# Mutating a minibinder against an archaeal S1 motif protein

The target is an S1 motif domain-containing protein from candidate division MSBL1 archaeon SCGC-AAA385M02: METIKKDTGRKNKELGVYANNLLSRKVHVPFQYVGQNLKQLLENQIKNRIEGKCSVEGFIKPNSTKILNYSSGLVEANNIIFEVVFECLVCCPVEGQKIKCNVKHLTQAGIRAETSDSPSPVVIYLSRDHHYNNTYFSTVKEDEEITVRVIGQRFELNDEQVSVIGEIVEPKSDKYKKPAGSKKPKLVIA

The starting minibinder has 63 residues: SERIRRLRIETWLLLYQMFRAGVPRRVFEAAADKIMATDDDSTEEEARELIRELEEILRRARQ

In silico complex, binder last:
């Protein structure tokens, strides 16, 4: 899985957690279905095979696949094998990346969050107890948008989401956090 | 309350270790759900029991 660098002039904010990728796959088509709408048939087969779940490259955004080209075809028994080149949007978060996401499940121990995409390419877990003396963390509510820094990610083929462990990023310049009354006493637990 | 906080930190660290150890996704997700189901009124004893359960899952995954 070698992919072509997808560095574009587009604003990164529009893509969110996705990046444009150029991929290729082999598609087997029974010879009887090879006809005038071959491109659309190949595109539909690629979409059904990879969209909405994880491939080796990451999560493939639904409805983002567009075929660029396909080979002349190799006859094999009753099938024709095409090498299909296409572009798509892929989510594969990296360590240190910041992700804007929405709280989906909130407990005293931690938070489970997803992006606003439908479906979300990620599920994010973050611990509340890493944020000692953090009054911002205690004010976070269900459905609220938060920013999370990626600590680690993993996924396997056909997973419905990339699993992410992260930490919350406190928003800057919040002048409504008075009066916390906390002079930030530091408690060290042995 | 600080003792309970340390126990909750430990459950999260165990979840992180499961993540890095590559336990099957359904096992990781079930562990995450148990950790997320812990409420503020959990006793210290309940937290320790959860820790033991998570440690056993991790031990089996590393064998």
């Amino acid at each position: 899985m070698e992919t072509i660098k997808k560095d574009t002039g587009r604003k990164n904010k529009e893509l969110g957690v996705y990046a444009n990728n150029l991929l290729s796959r082999k598609v087997h088509v029974p010879f009887q279905y090879v006809g005038q709408n071959l491109k659309q048939l190949l595109e539909n087969q690629i979409k059904n095979r990879i969209e909405g779940k994880c491939s080796v490259e990451g999560f493939i955004k639904p409805n983002s696949t567009k075929i660029l080209n396909y080979s002349s075809g190799l006859v094999e028994a009753n099938n024709i094998i095409f090498e299909v080149v296409f572009e798509c949007l892929v989510c594969c978060p990296v360590e240190g990346q910041k992700i804007k996401c929405n709280v989906k499940h909130l407990t005293q121990a931690g938070i489970r969050a997803e992006t606003s995409d439908s479906p979300s390419p990620v599920v994010i877990y973050l611990s509340r107890d890493h944020h000692y003396n953090n009054t911002y963390f205690s004010t976070v509510k269900e459905d609220e948008e938060i920013t999370v820094r990626v600590i680690g990610q993993r996924f396997e083929l056909n997973d419905e989401q990339v699993s992410v462990i992260g930490e919350i990023v406190e928003p800057k310049s919040d002048k409504y956090k008075k009066p916390a009354g906390s002079k930030k006493p530091k408690l060290v637990i042995a | 309350s600080e003792r309970i906080r340390r126990l909750r930190i430990e459950t999260w660290l165990l979840l992180y270790q499961m993540f890095r150890a590559g336990v099957p996704r359904r096992v990781f997700e079930a562990a995450a759900d148990k950790i997320m189901a812990t409420d503020d009124d959990s006793t210290e004893e309940e937290a320790r029991e959860l820790i033991r359960e998570l440690e056993e899952i991790l031990r089996r995954a590393r064998q």

The site spans several target strands and adjoining loops, mixing hydrophobic, polar and charged side chains. Every structure and outcome here is computed rather than measured, so even plausible binding effects remain predictions.

Each step mutates the baseline, the best binder so far. Residues numbered up to 63 are the binder's, and higher numbers are the target's. The starting binder cannot be placed reliably on the target.

## Step 1: Met36Phe, Asp40Tyr, Thr43Ser

Phenylalanine in place of Met36, tyrosine in place of Asp40 and serine in place of Thr43 are predicted to be roughly neutral together. A pose does emerge: Phe36 lies against a target patch including Thr107, Ile111 and Tyr125, Tyr40 grazes Gln108, and Ser43 makes no lasting contact. The mutations are not kept.

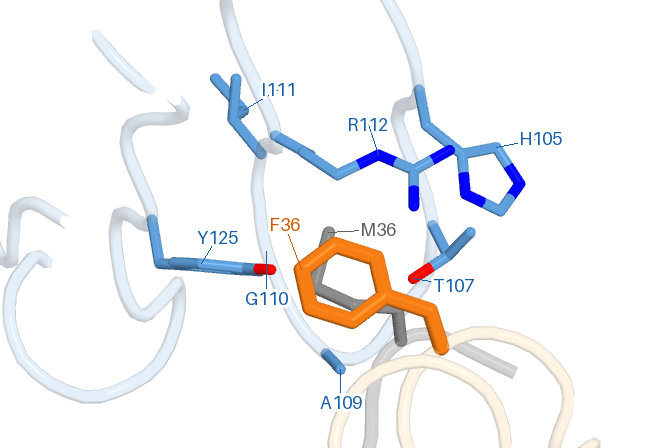
Met36Phe is shown with the old side chain gray, the new one orange, and target residues, including Thr107, Ile111 and Tyr125, blue. Each close-up shows one of several predicted models, with close polar atoms joined by dashes; the text counts only contacts that most of the models share.

## Step 2: Asp40Tyr

On its own, tyrosine in place of Asp40 is predicted to be harmful. Neither version of this loop gives a reliable pose, so contacts cannot explain the loss.

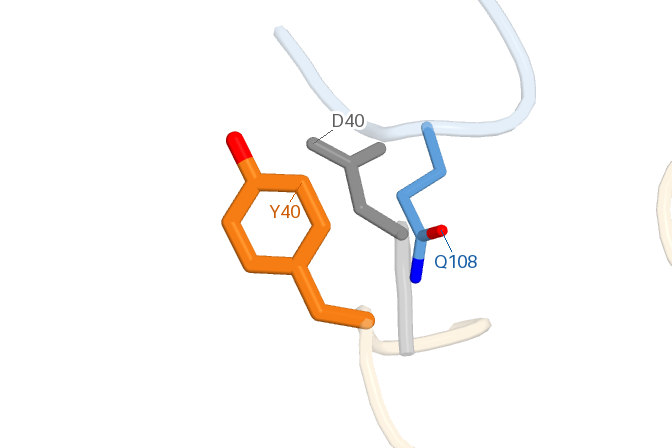
Asp40Tyr is shown with target Gln108.

## Step 3: Phe28Trp

With tryptophan in place of Phe28, predicted affinity decreases. A larger ring on helix 2 is not enough by itself to settle the binder on the target.

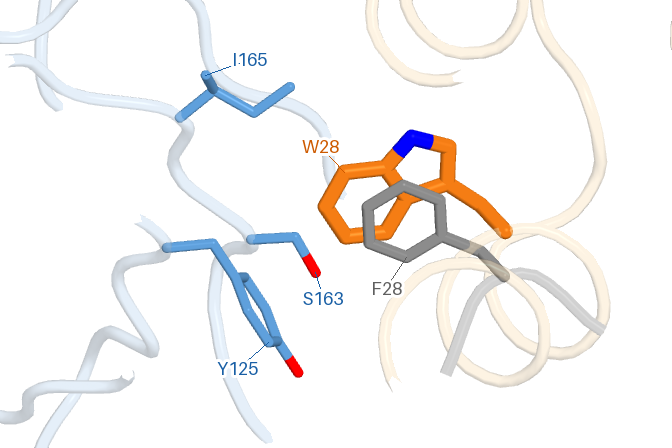
Phe28Trp appears with target Tyr125, Ser163 and Ile165.

## Step 4: Arg25Phe, Ile35Val, Ala37Gly

Phenylalanine in place of Arg25, valine in place of Ile35 and glycine in place of Ala37 are predicted to be deleterious. Placement stays uncertain. Glycine may loosen helix 2, where all three sit, but their effects cannot be separated.

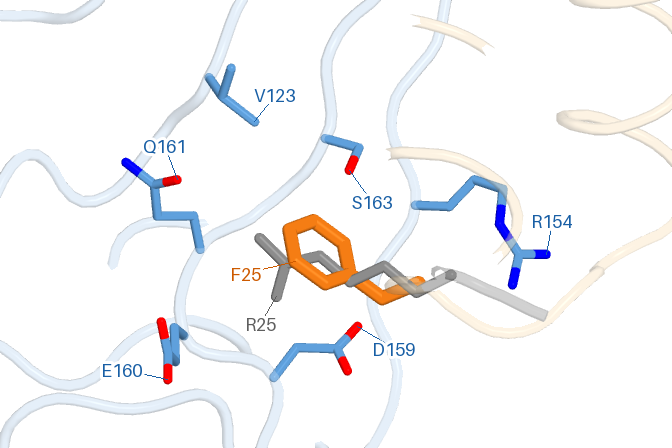
Arg25Phe is drawn with target residues including Arg154, Asp159 and Ser163.

## Step 5: Leu13Asp, Phe28Trp, Asp40Tyr

Aspartate in place of Leu13, tryptophan in place of Phe28 and tyrosine in place of Asp40 are predicted to be strongly beneficial. The binder now has a defined pose. On helix 1, Asp13 hydrogen-bonds to target His130. Trp28 rests against Tyr125 and Ser163, while Tyr40 lies against Gln108 and makes a backbone hydrogen bond with it.

Both aromatic mutations are unfavorable singly, so either Asp13 supplies something they lack or they work only in combination. All three enter the baseline.

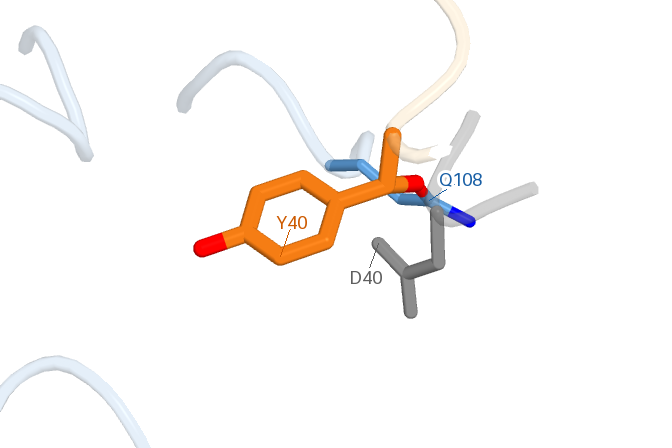
Asp40Tyr appears beside target Gln108.

## Step 6: Arg8Asp, Phe19Asn, Thr38Phe

With aspartate in place of Arg8, asparagine in place of Phe19 and phenylalanine in place of Thr38, predicted affinity decreases sharply, and the pose becomes uncertain. Arg8 forms a salt bridge with target Asp129, which aspartate would probably repel. Phe19 covers target residues 152 to 154, Ser163 and Ile165, a surface that small, polar asparagine may cover poorly. Thr38 only brushes Gln108 and Ala109.

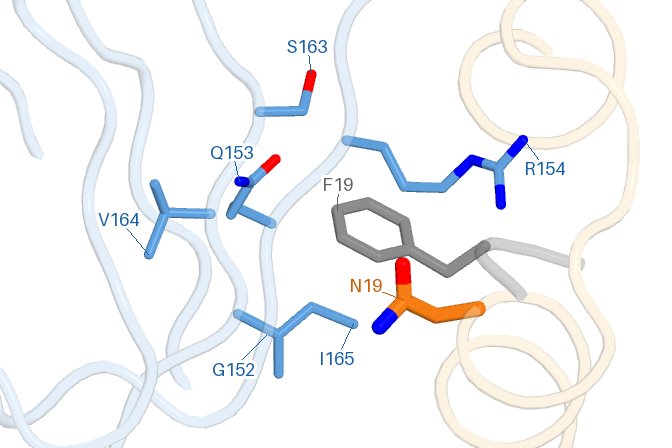
Phe19Asn is shown with target residues including Gln153, Arg154 and Ile165.

## Step 7: Asp13Ser, Phe19Lys, Ala32Phe

Serine in place of Asp13, lysine in place of Phe19 and phenylalanine in place of Ala32 are predicted to be very harmful. No dependable pose remains. Serine may fall short of target His130, lysine brings charge toward hydrophobic Ile165, and phenylalanine may crowd Tyr125, which Ala32 touches. Any of these could contribute.

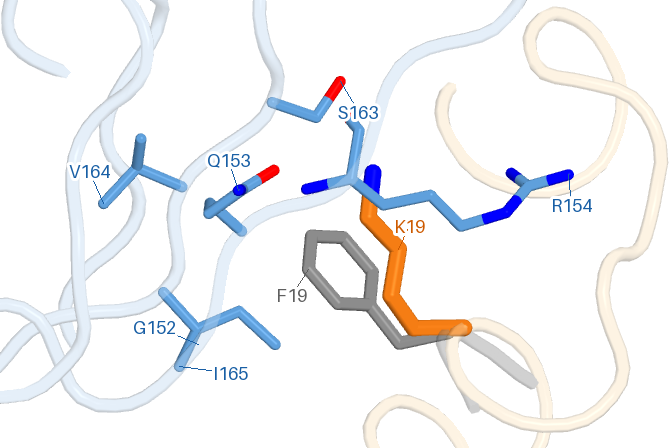
Phe19Lys is laid onto the earlier pose, near target Gln153, Arg154 and Ile165.

## Step 8: Tyr16Leu, Phe19Ile, Arg20Lys

With leucine in place of Tyr16, isoleucine in place of Phe19 and lysine in place of Arg20, predicted affinity increases. Where Tyr16 meets only target Ile165, Leu16 also reaches Ile151. Ile19 keeps Gln153, Arg154 and Ile165 but gives up Gly152 and Ser163. Lys20 forms a salt bridge with target Glu95, whereas Arg20 has no steady partner, and binder Leu15 gains contact with Ile165.

Aliphatic side chains on helix 1 may fit the target's isoleucines better, though no mutation is isolated. All three carry forward.

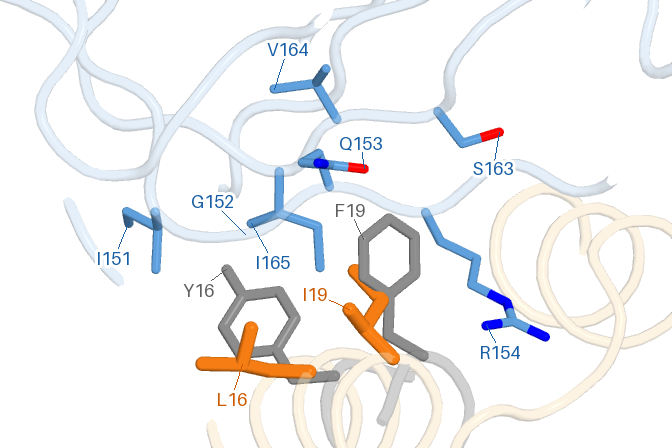
Phe19Ile and Tyr16Leu appear with target residues including Ile151, Gln153 and Ile165.

## Step 9: Leu16Ile

Isoleucine in place of Leu16 is predicted to be very helpful, and it joins the baseline. Both isomers touch target Ile151 and Ile165, but contacts shift elsewhere. Binder Trp12 trades Tyr125 for Ile165, which Leu15 leaves. Arg25 gains contact with Arg154 and a backbone hydrogen bond with Glu156, losing its bond to the Gln161 backbone. Branching closer to the main chain may let the whole binder seat differently.

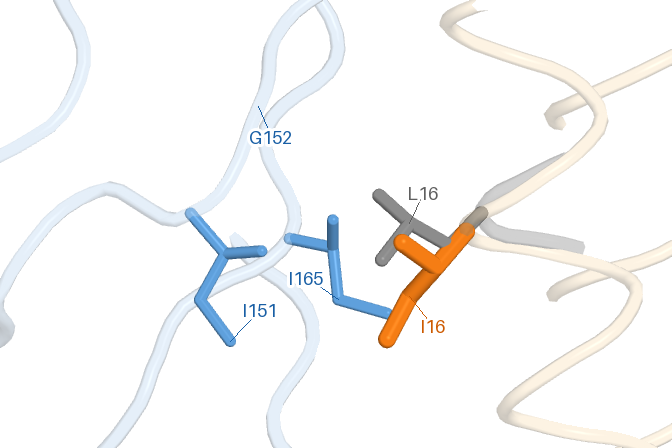
Leu16Ile is shown with target Ile151, Gly152 and Ile165.

## Step 10: Ala32Val, Ile35Val, Met36Phe

Valine in place of both Ala32 and Ile35, with phenylalanine in place of Met36, is predicted to be strongly deleterious. Position 32 still touches target Tyr125, and position 35 still skims Ala109. Phe36 keeps most of methionine's partners but loses Arg112 and the backbone hydrogen bond with Thr107. Binder Asp33 also loses its hydrogen bond to Tyr125.

Added bulk may displace helix 2, outweighing contacts gained by Ile19, Lys20 and Arg25.

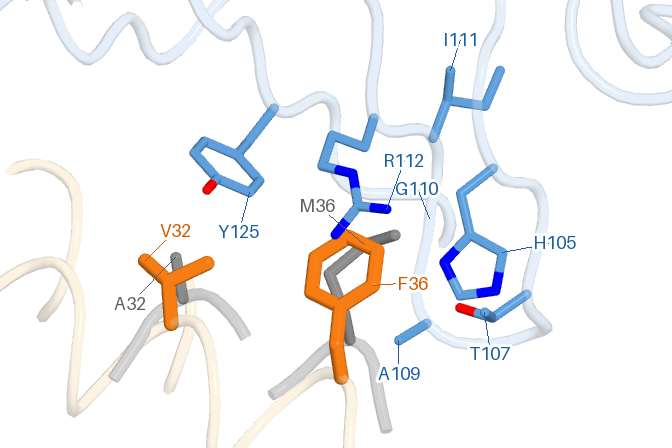
Met36Phe and Ala32Val are drawn with target residues including Thr107, Arg112 and Tyr125.

## Step 11: Met36Phe

With phenylalanine in place of Met36 as the only mutation, predicted affinity decreases steeply, and placement becomes unreliable. Flexible methionine probably follows the target surface of Thr107, residues 110 to 112 and Tyr125 better than a rigid ring. Phenylalanine can occupy this patch, as in steps 1 and 10, but the neutral result in step 1 is against a baseline with no settled interface to lose.

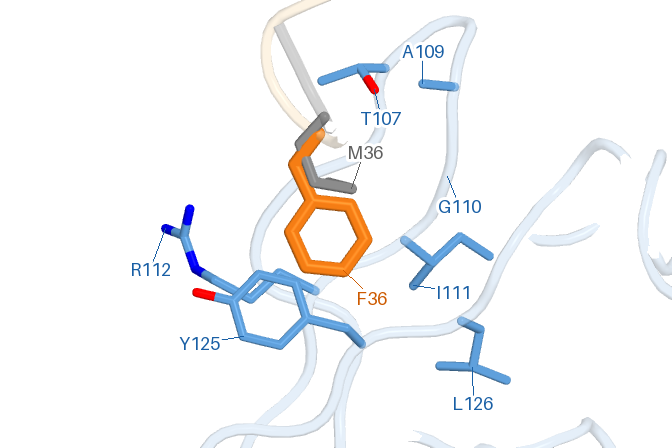
Met36Phe is laid onto the earlier pose, near target Thr107, Ile111 and Tyr125.

## Step 12: Arg5Trp, Asp13Glu, Asp33Pro

Tryptophan in place of Arg5, glutamate in place of Asp13 and proline in place of Asp33 are predicted to be very harmful, leaving no clear pose. In the baseline, Arg5 lies against target Asp129 and Tyr132, Asp13 bonds to His130, and Asp33 bonds to Tyr125. Proline lacks that hydrogen-bonding side chain and may kink helix 2, although the other mutations could also matter.

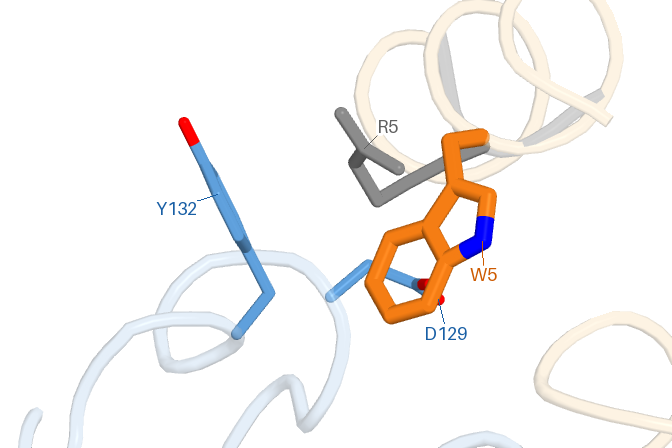
Arg5Trp is overlaid on the earlier pose with target Asp129 and Tyr132.

## Step 13: Ile19His, Glu29Trp, Thr38Val

Given histidine in place of Ile19, tryptophan in place of Glu29 and valine in place of Thr38, predicted affinity decreases greatly. The binder no longer docks convincingly. Glu29 touches and hydrogen-bonds to target Tyr125, an arrangement a bulky indole may disrupt. Histidine may fit Gly152 and Gln153 less well than Ile19, while Thr38 has little contact to lose.

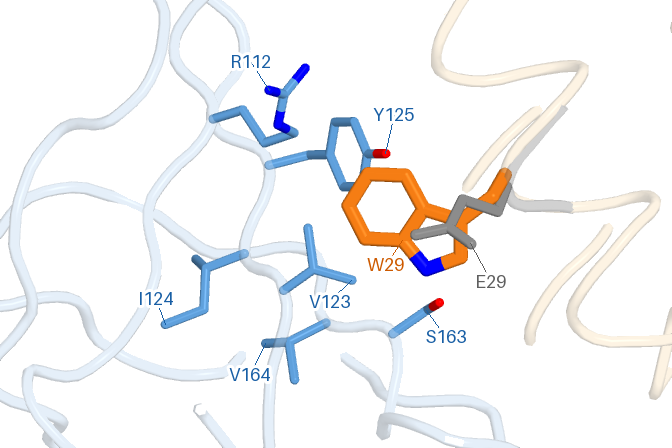
Glu29Trp is laid onto the earlier pose, near target Arg112, Val123 and Tyr125.

## Step 14: Arg5Leu, Asp33Met, Met36Phe

Leucine in place of Arg5, methionine in place of Asp33 and phenylalanine in place of Met36 are predicted to be highly deleterious, and the pose is unresolved. The set removes a positive charge beside target Asp129 and a hydrogen-bond partner of Tyr125. Step 11 suggests that Phe36 alone could account for the loss.

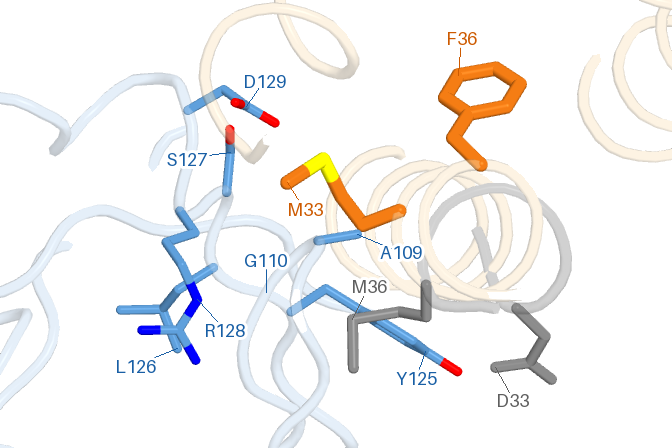
Met36Phe and Asp33Met are overlaid on the earlier pose, near target Ala109, Gly110 and Tyr125.

## Step 15: Ile9Tyr, Trp12Phe, Arg25Lys

With tyrosine in place of Ile9, phenylalanine in place of Trp12 and lysine in place of Arg25, predicted affinity decreases sharply. No trustworthy pose survives. Ile9 sits against target Asp129 and His130, where tyrosine may be too large. Trp12 hydrogen-bonds to Ser127, which a phenyl ring cannot do. Arg25 forms a salt bridge with Asp159 and a hydrogen bond with Ser163; lysine keeps the charge but may not serve both partners.

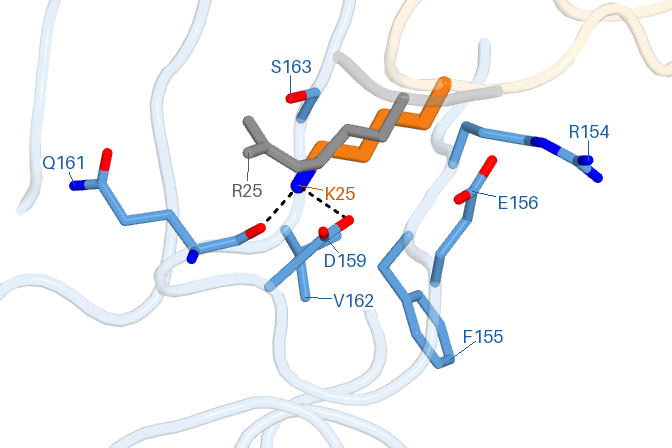
Arg25Lys appears with target residues including Glu156, Asp159 and Ser163.

## Step 16: Asp41Glu

Glutamate in place of Asp41 is predicted to be harmless, with no clear gain. Neither loop residue contacts the target consistently, and the charge is preserved, which probably explains the tolerance. The baseline keeps Asp41.

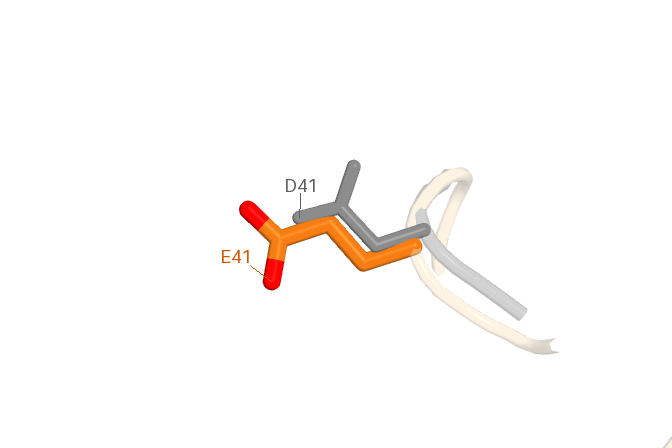
Asp41Glu is shown with no target residue near enough to draw.

## Step 17: Trp12Phe, Ile19Val, Glu29Asn

Phenylalanine in place of Trp12, valine in place of Ile19 and asparagine in place of Glu29 are predicted to be very harmful, and the binder's position becomes uncertain. Each mutation shrinks an interface side chain. Together they may loosen packing and sacrifice the hydrogen bonds to target Ser127 and Tyr125.

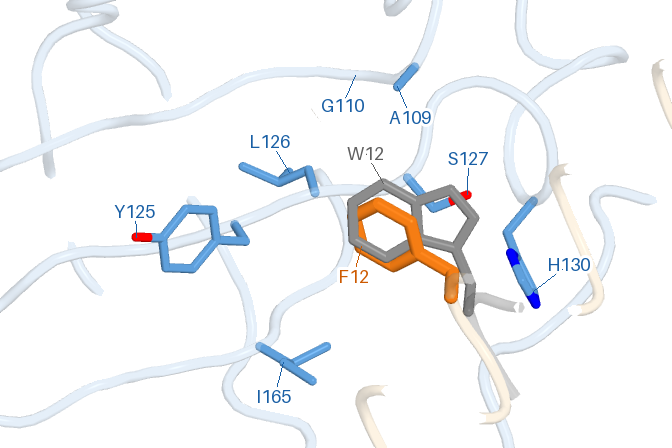
Trp12Phe is drawn with target residues including Ser127, His130 and Ile165.

## Step 18: Ala32Val

With valine in place of Ala32, predicted affinity decreases greatly. Valine still touches target Tyr125, but distant contacts disappear: binder Trp12 leaves Ile165, Ile19 leaves Gly152, and Arg25 leaves Arg154. The extra bulk may act as a wedge, consistent with the losses in steps 7 and 10.

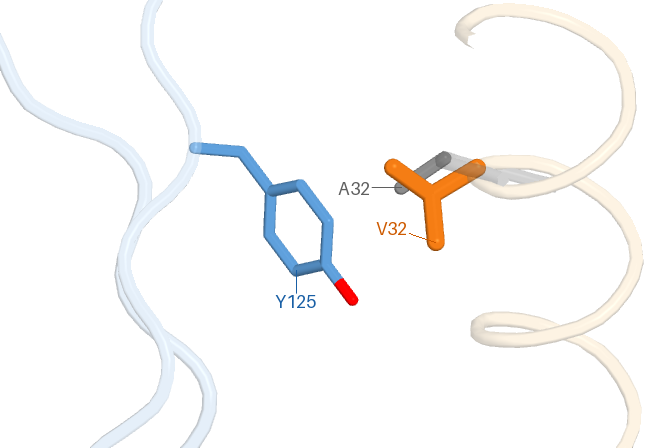
Ala32Val is shown beside target Tyr125.

## What this target wants from a binder

The best design is the baseline from step 9, predicted to bind far better than the start. It carries Asp13, Ile16, Ile19, Lys20, Trp28 and Tyr40.

Its sequence is: SERIRRLRIETWDLLIQMIKAGVPRRVWEAAADKIMATDYDSTEEEARELIRELEEILRRARQ

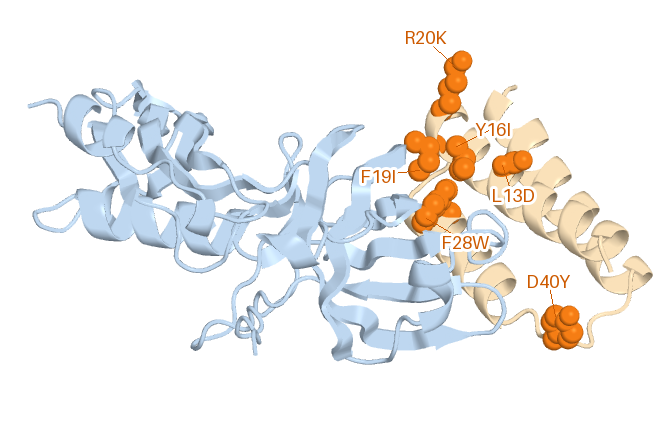
The final complex shows the target in pale blue, the binder in pale orange, and side chains that differ from the start as orange spheres.

On binder helix 1, the predictions favor isoleucine at 16 against target Ile151 and Ile165, the only gain traced to a single mutation. Grouped mutations and modelled contacts support tryptophan at 12 by Ser127, a hydrophobic residue at 19, and aspartate at 13 for His130. Arg5, Arg8 and Ile9 meet the target's Asp129 loop.

In the turn, binder Gly22 and Val23 make backbone hydrogen bonds with target Arg154. On helix 2, the favored design pairs Arg25 with target Asp159 and surrounds Tyr125 with aromatic Trp28, small Ala32, flexible Met36 and hydrogen-bonding Glu29 and Asp33. Tyr40 adds contact with target Gln108, though it and Trp28 are favored only in the set with Asp13.

The predictions argue most directly against valine at 32 and phenylalanine at 36 in this interface. Less directly, they disfavor charge reversal at 8, polar residues at 19, and proline or glycine within helix 2.